# Editing a minibinder against a pentapeptide repeat protein

Target, a pentapeptide repeat protein from Oscillatoriophycideae: MFSDLCKRSYDYKNSGAIGPKANLTGAYLNNANLRFADLSGANLRGAYLSGADLTGANLAAAALSGANLQRASLTGAFLRDARLVGVELQFADLRGADLTGAILEQIQNLEGADFSQVEGLSDLERSYLCGRSSRELGTWNPYTRSNTGQSLGCLPR

Starting binder, 72 residues: MRVEEMIFAEAEEFAEEELRRSGAPRIIGKVLDANGRAIQAFAFYLDADGRLRVESNGRPIPSSDRVRLFLD

A model of the two together, with the target as the first chain:
Amino acid sequence: MFSDLCKRSYDYKNSGAIGPKANLTGAYLNNANLRFADLSGANLRGAYLSGADLTGANLAAAALSGANLQRASLTGAFLRDARLVGVELQFADLRGADLTGAILEQIQNLEGADFSQVEGLSDLERSYLCGRSSRELGTWNPYTRSNTGQSLGCLPR
Amino acid sequence: MRVEEMIFAEAEEFAEEELRRSGAPRIIGKVLDANGRAIQAFAFYLDADGRLRVESNGRPIPSSDRVRLFLD
């Protein structure tokens, strides 16, 4: 049963397990179709979301600390006040995401992540992200055709 | 990526033409409230018959609502 939840492109957005304030701690959601799902206030701490499609999903106030979001699509997602402490973001697509009030601390790795056109990113958060290693900022994302530094508008170092 | 803003009715016409021209699989959009804050996301795509479709969270989008489109 749980292995079936990890099937690529499976549509979970209308399943009974997905919804506001859902408890999805440590859930296996790799490659899940969660486009436009309402996950506001959900507990996704430590969740496996590698390759998940969260395009347009509502993750406002969601707890995502320690989640694996490698290669996830968060294009246009609502992440207002979401907790993203200690996340893995390698090659995540955050283009157009709303990060207003999001807590982006202790990110494990963000190489290849694309932050183009993100909303609500504070100057402090942008400085933190732009202060990361040259390798992380320069790694090319072949899917979005950008590197993280370019996507954030970081100054050359 | 570039951003365009218009009303939803105009976005439907624009997106249909843009999807046919570009071959992109979808166009992501956000519905804006009166203060310009995004309150709903959606995607335009062409179905197998070439007809414009909208995927969203299910809340209806009035034709006069302003939207923001994210274009490649």
């Amino acid at each position: 049963m749980f292995s079936d939840l990890c099937k690529r492109s499976y549509d979970y957005k209308n399943s009974g397990a997905i919804g506001p304030k859902a408890n999805l701690t440590g859930a296996y959601l790799n490659n899940a179709n969660l486009r436009f799902a309402d996950l506001s206030g959900a507990n996704l701490r430590g969740a496996y979301l590698s390759g998940a499609d969260l395009t347009g999903a509502n993750l406002a106030a969601a707890a995502l600390s320690g989640a694996n979001l490698q290669r996830a699509s968060l294009t246009g997602a609502f992440l207002r006040d979401a907790r993203l402490v200690g996340v893995e973001l390698q090659f995540a697509d955050l283009r157009g995401a709303d990060l207003t009030g999001a807590i982006l601390e202790q990110i494990q790795n963000l190489e290849g992540a694309d932050f183009s056109q993100v909303e609500g990113l504070s100057d402090l958060e942008r400085s933190y992200l732009c202060g990361r290693s040259s390798r992380e900022l320069g790694t090319w994302n072949p899917y979005t055709r950008s590197n993280t530094g370019q996507s954030l508008g970081c100054l050359p170092r | 990526m570039r951003v365009e803003e218009m009303i939803f009715a105009e976005a439907e016409e624009f997106a249909e033409e843009e999807l046919r021209r570009s071959g992109a699989p979808r166009i992501i959009g956000k519905v804006l409230d009166a203060n310009g804050r995004a309150i709903q996301a959606f995607a335009f795509y062409l179905d197998a018959d070439g007809r414009l479709r909208v995927e969203s969270n299910g809340r209806p989008i009035p034709s006069s609502d302003r939207v923001r489109l994210f274009l490649d």

The site lies in the target's loops, where the aromatic rings of F36 and F78 sit among small residues such as T55, G56, T75, G76 and G96. The target also presents the positive R35, R80 and R95, the negative E119 and the polar Q117. The binder meets this surface with its strands and loops.

All structures and outcomes here come from computer prediction, and none has been measured at the bench. Each variant is compared with the baseline, the best design up to that point. Edits always refer to binder residues.

## 1. I28N and A43V

Problem: On binder strand 2, I28 rests against target T55 and T75, while A43 on strand 3 touches target F36. What do I28N and A43V do together?

Solution: The variant ranks lower and is dropped. Binder V43 still meets target F36, but N28 only grazes the threonines. Poorer packing by the polar asparagine is a plausible cause, although the larger valine may contribute.

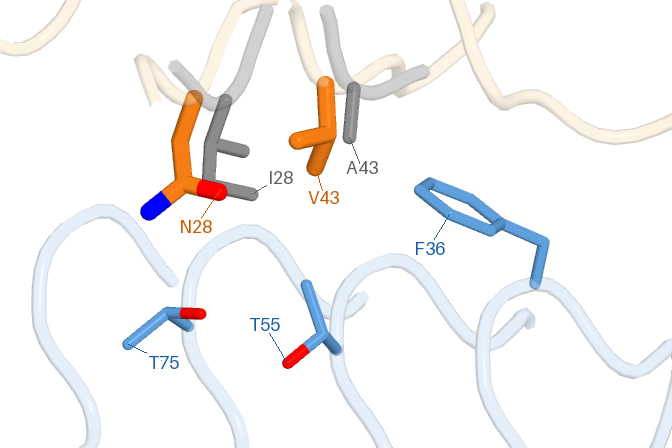
I28N and A43V beside target F36, T55 and T75, with old side chains in gray, new ones in orange and target residues in blue. Each close-up shows one of several predicted models, with close polar atoms joined by dashes; the text counts only contacts that most of the models share.

## 2. I28L and I39V

Problem: Binder I28 contacts target T55 and T75, and I39 on strand 3 only brushes target F78. How does the pair I28L and I39V fare?

Solution: Predicted binding is essentially unchanged, so the baseline stays. Binder L28 keeps target T75 but loses T55, and V39 remains marginal. A hydrophobic side chain of the same size appears acceptable at position 28.

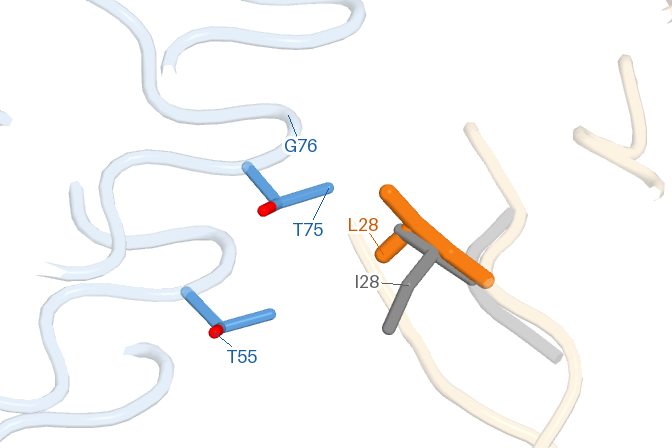
I28L with target T55, T75 and G76.

## 3. I28V and A38F

Problem: I28V shortens the side chain lying on target T55 and T75. A38F puts a ring in place of a loop alanine that touches target F78. What follows?

Solution: The modelled interface deteriorates sharply, and neither edit is kept. Binder V28 still reaches the threonines, and F38 lies against target F78 and E119, so the contacts offer no clear explanation. The ring may crowd the loop, but its effect cannot be separated from the valine's.

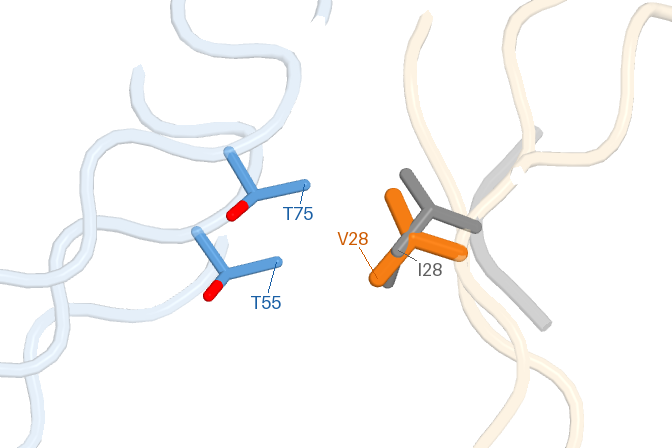
I28V with target T55 and T75.

## 4. A38G and D72P

Problem: Binder A38 touches target F78, and D72, at the end of the chain, forms a salt bridge with target R95. Where do A38G and D72P leave the design?

Solution: It comes out ahead in the prediction, and both edits enter the baseline. The backbone of G38 hydrogen-bonds to target R80. Binder P72 has no lasting contact, and K30 loses its hydrogen bond to the backbone of target G76. Glycine's flexibility may let the loop turn toward the arginine, though neither edit is tested alone.

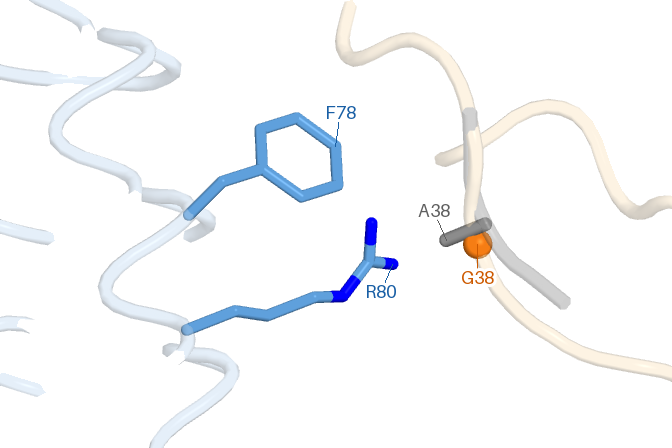
A38G with target F78 and R80.

## 5. R37E and E55V

Problem: Binder loop residue R37 lies against target R80, a like charge. On strand 4, E55 forms salt bridges with target K13 and R35 and leans on R35 and F36. What is the net effect of R37E and E55V?

Solution: The variant ranks far lower and is set aside. Binder E37 gains a salt bridge with target R80, and N57 now meets target F36, but V55 retains only the F36 contact. Losing the charge pairing at position 55 probably outweighs anything gained at 37.

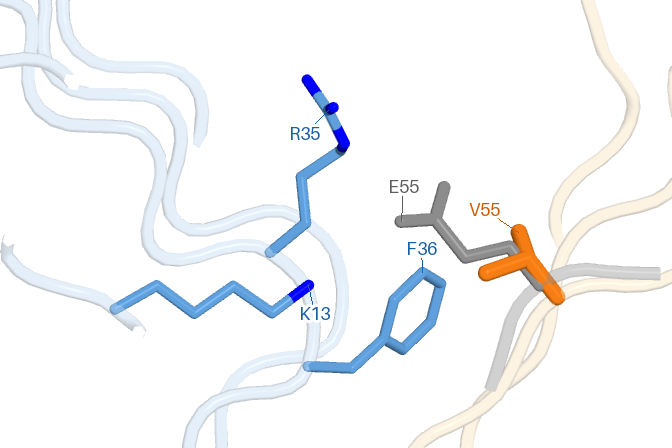
E55V with target K13, R35 and F36.

## 6. K30Q and E55I

Problem: On binder strand 2, K30 lies across target G76 and F78, hydrogen-bonds to the backbone of target G96 and forms a salt bridge with target E119. Binder E55 pairs with target K13 and R35. What happens with K30Q and E55I?

Solution: Predicted binding is greatly reduced, and the baseline stands. The binder can no longer be placed reliably, so its new contacts are unknown. Both edits remove a charge that complements the target, and either or both could be responsible.

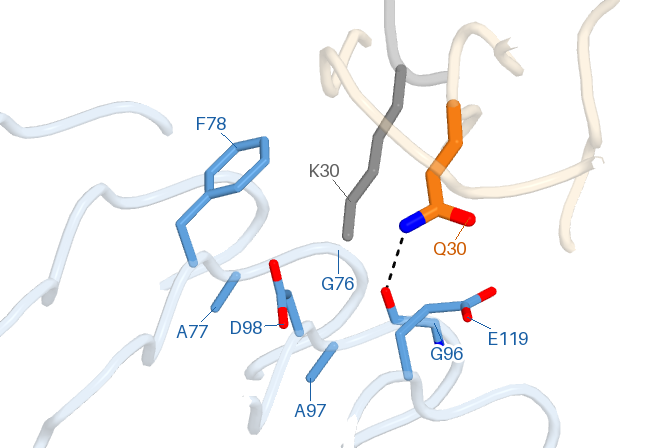
K30Q amid target residues including G76, F78, G96 and E119.

## 7. K30T

Problem: K30T alone replaces the lysine that reaches target G76, F78, G96 and E119 with a short, polar side chain. How does the prediction respond?

Solution: The variant comes out far behind, so lysine stays. Binder T30 touches only target F78. Elsewhere, E55 stops leaning on target R35, and F70 loses target Q117. Threonine seems to lack both the reach and the charge needed to engage target G96 and E119.

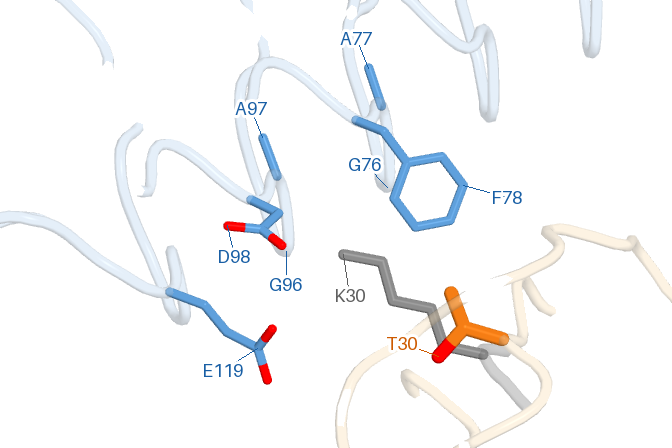
K30T with nearby target residues, among them F78, G96 and E119.

## 8. K30F

Problem: The same lysine runs alongside the ring of target F78 while pairing with target E119. What does K30F, a large aromatic replacement, do here?

Solution: This variant ranks much lower and is discarded. The prediction settles on no trustworthy arrangement of the complex. Bulk apparently cannot replace lysine's flexible chain and charged, hydrogen-bonding tip, a reading that also fits the glutamine and threonine variants.

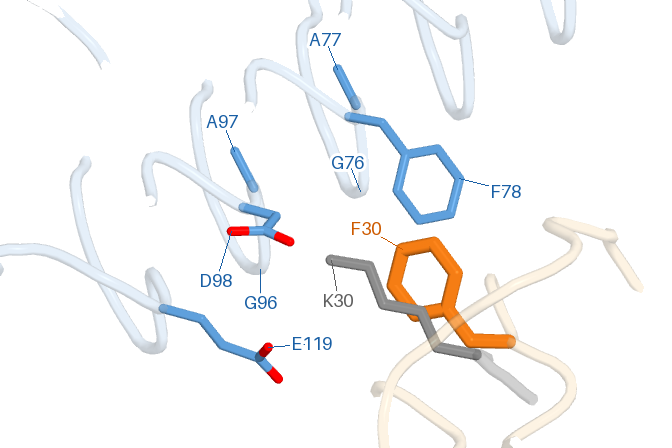
K30F and the target surface around G76, F78, G96 and E119.

## 9. R26Q

Problem: Binder R26 sits in a loop close to target R35, which is also positive. What comes of R26Q?

Solution: The modelled interface improves, and R26Q is carried forward. Binder Q26 hydrogen-bonds to target R35, while E55 keeps its salt bridge to that arginine but no longer presses against it. The likely benefit is that a repelling charge gives way to a neutral amide, whose oxygen can accept a hydrogen bond.

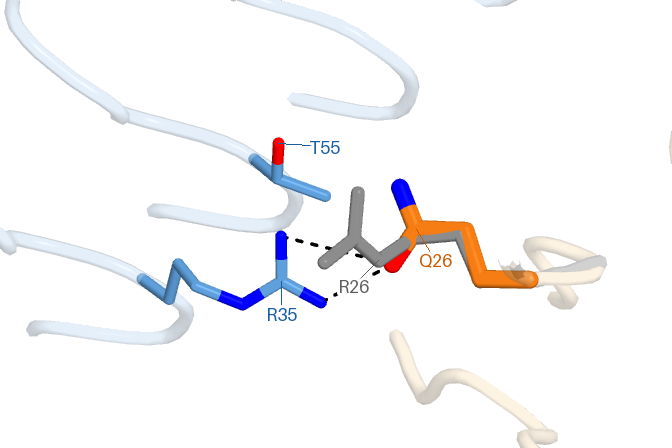
R26Q with target R35 and T55.

## 10. S56N and F70Y

Problem: Binder loop residue S56 scarcely reaches target F36, and F70 on strand 5 rests on target G96 and Q117. How do S56N and F70Y compare with the baseline?

Solution: The ranking is about level, and the edits are not adopted. Binder N56 remains peripheral. Y70 preserves the ring's packing and adds a hydrogen bond to target E119. That bond may bring little net gain, since polar groups give up contact with water to form it.

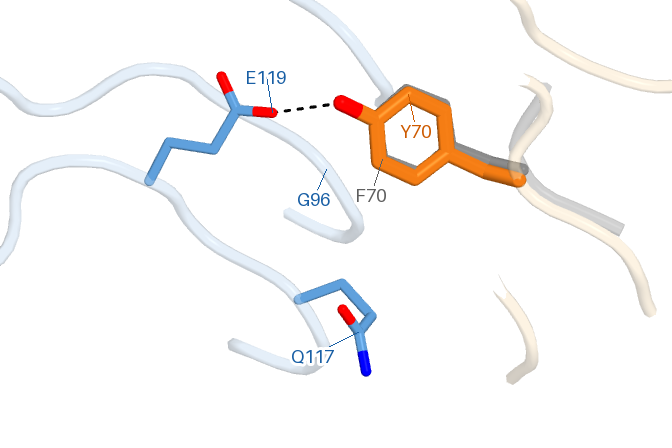
F70Y with target G96, Q117 and E119.

## 11. I39T and Q40Y

Problem: I39 and Q40, neighbours on binder strand 3, make only glancing contact with target F78. What results from I39T and Q40Y?

Solution: Predicted binding stays much the same, and the baseline is retained. Neither new side chain does more than skim target F78, although binder E55 settles against target R35 again. These positions probably tolerate different chemistry because they take so little part in the interface.

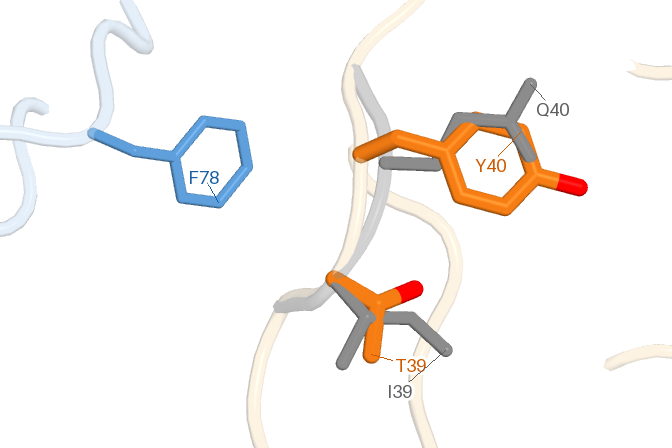
I39T and Q40Y with target F78.

## 12. E55P

Problem: Binder E55 bridges to target K13 and R35 and touches target F36. What does E55P do on its own?

Solution: The design falls far behind in the prediction, and glutamate is kept. Binder P55 still touches target F36 but forms no salt bridge. The missing charge is a likely cause, though proline, lacking a backbone NH, may also disturb strand 4.

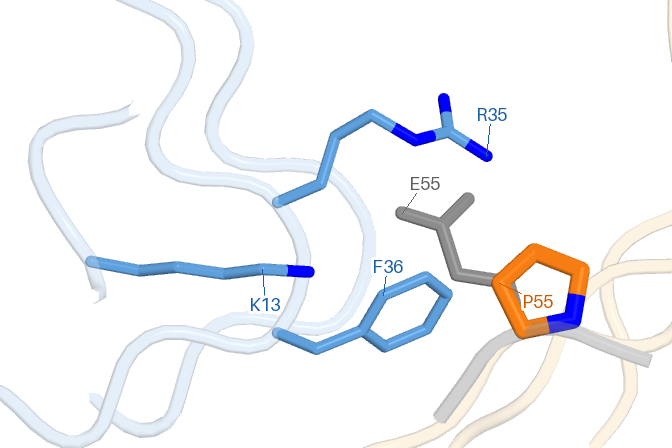
E55P with target K13, R35 and F36.

## 13. F42W and N57Q

Problem: Binder F42 on strand 3 and N57 in a loop are both at the fringe of target F36. What is the effect of enlarging them with F42W and N57Q?

Solution: Predicted binding is reduced, so both edits are left out. Binder W42 still hardly meets target F36, Q57 now rests on it, and E55 regains its packing against target R35. These added contacts do not account for the decline, and neither edit can be singled out.

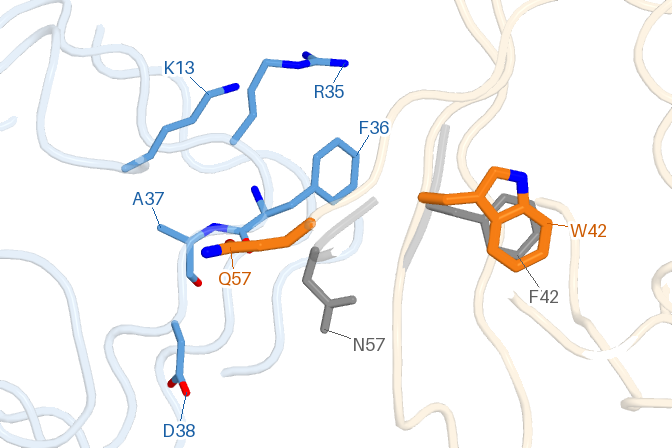
N57Q and F42W near target residues including K13, R35 and F36.

## 14. E55W

Problem: Binder E55 lies next to the ring of target F36 while pairing with target K13 and R35. How does the aromatic edit E55W fare?

Solution: The modelled interface deteriorates severely, and the edit is rejected. Binder W55 contacts target F36 without the salt bridges. Valine, proline and tryptophan differ widely in shape, yet all keep that contact in variants that rank far lower. This points to the negative charge as the important feature.

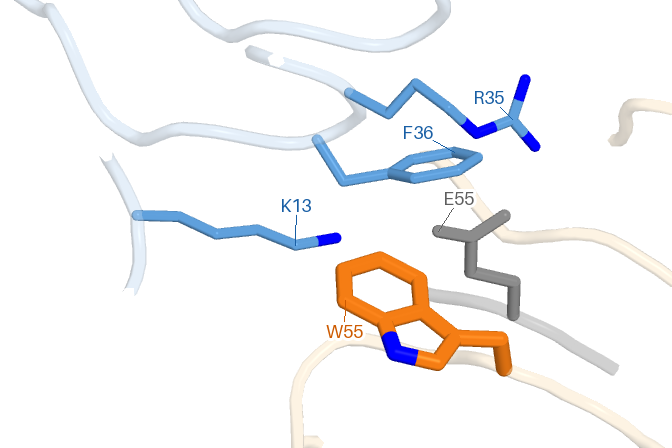
E55W with target K13, R35 and F36.

## 15. F70Y

Problem: Binder F70 lies against target G96 and Q117. What does F70Y do with no accompanying edit?

Solution: The variant ranks about even with the baseline, which remains in place. Binder Y70 again holds the same packing and hydrogen-bonds to target E119. As in variant 10, the hydroxyl seems to fit without offering a clear advantage.

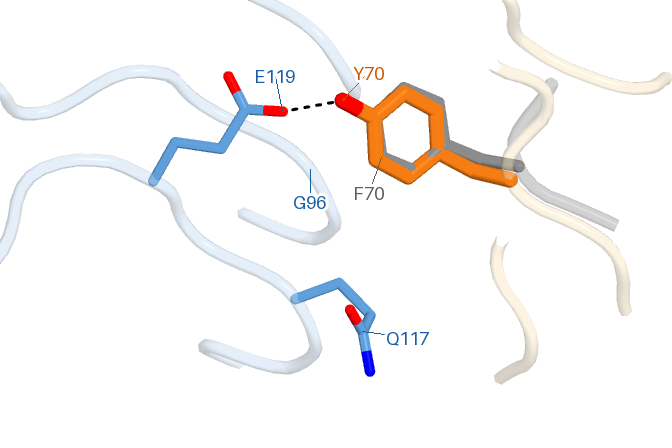
F70Y alone, beside target G96, Q117 and E119.

## 16. F70Y and L71I

Problem: Binder F70 touches target G96 and Q117, whereas its strand 5 neighbour L71 has no consistent target contact. What happens when F70Y is combined with L71I?

Solution: Predicted binding is improved, and both edits join the baseline. Binder Y70 keeps the ring's packing and bonds to target E119, while I71 makes no stable contact. Since F70Y alone is neutral, L71I appears to matter, by itself or with the tyrosine. The contacts do not show why. Isoleucine branches close to the backbone and favors strands, so it may steady this segment.

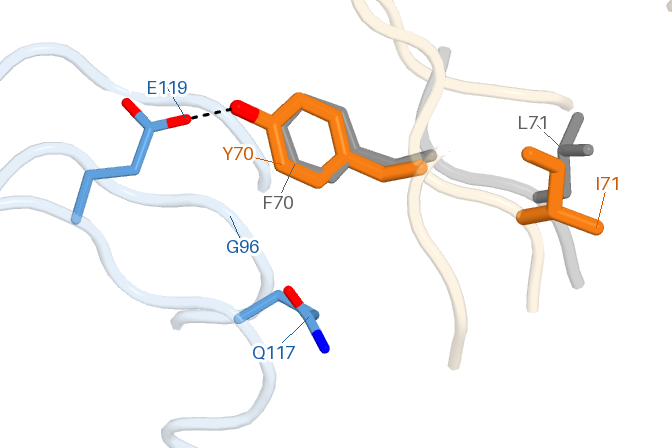
F70Y and L71I with target G96, Q117 and E119.

## The final design

Variant 16 is the best overall, carrying R26Q, A38G, F70Y, L71I and D72P. It ranks far higher than the starting binder, and its interface is predicted with confidence.

Final sequence: MRVEEMIFAEAEEFAEEELRRSGAPQIIGKVLDANGRGIQAFAFYLDADGRLRVESNGRPIPSSDRVRLYIP

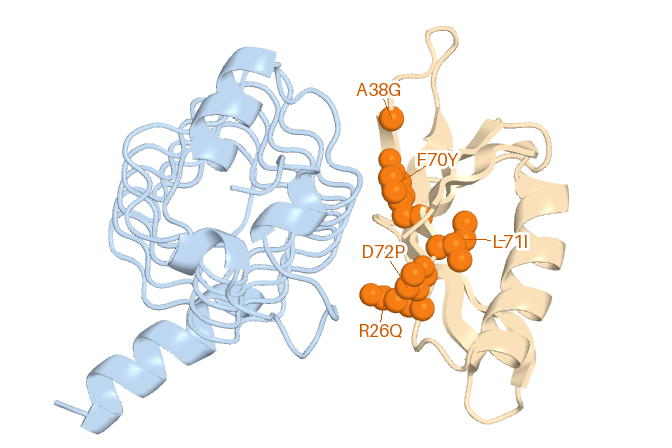
The whole final complex, with the target in pale blue, the binder in pale orange and side chains that differ from the start as orange spheres.

## What this target wants from a binder

Above all, the predictions favor complementary charges at binder positions 30 and 55. Lysine at 30 spans target G76 and F78 to reach the G96 backbone and E119. Glutamate at 55 lies on target F36 and pairs with target R35; its earlier bridge to target K13 is absent from the final model. Near that same arginine, position 26 does better with neutral glutamine than with arginine.

Around these anchors, the predictions favor isoleucine or leucine at 28, by target T75. The best design keeps small alanines at 41 and 43 against target F36, M1 and V3 against target Q117, and R68 paired with target E119. Glycine at 38, near target R80, is favored together with proline at 72. Either phenylalanine or tyrosine at 70 covers target G96 and Q117, with a gain appearing when tyrosine is accompanied by isoleucine at 71. Positions 39, 40 and 56 tolerate the edits tried.

The predictions argue most strongly against removing the charge at 30 or 55. With less certainty, because the edits come in pairs, they also discourage a shorter or polar residue at 28, a bulky ring at 38 and larger side chains at 42, 43 and 57, around target F36.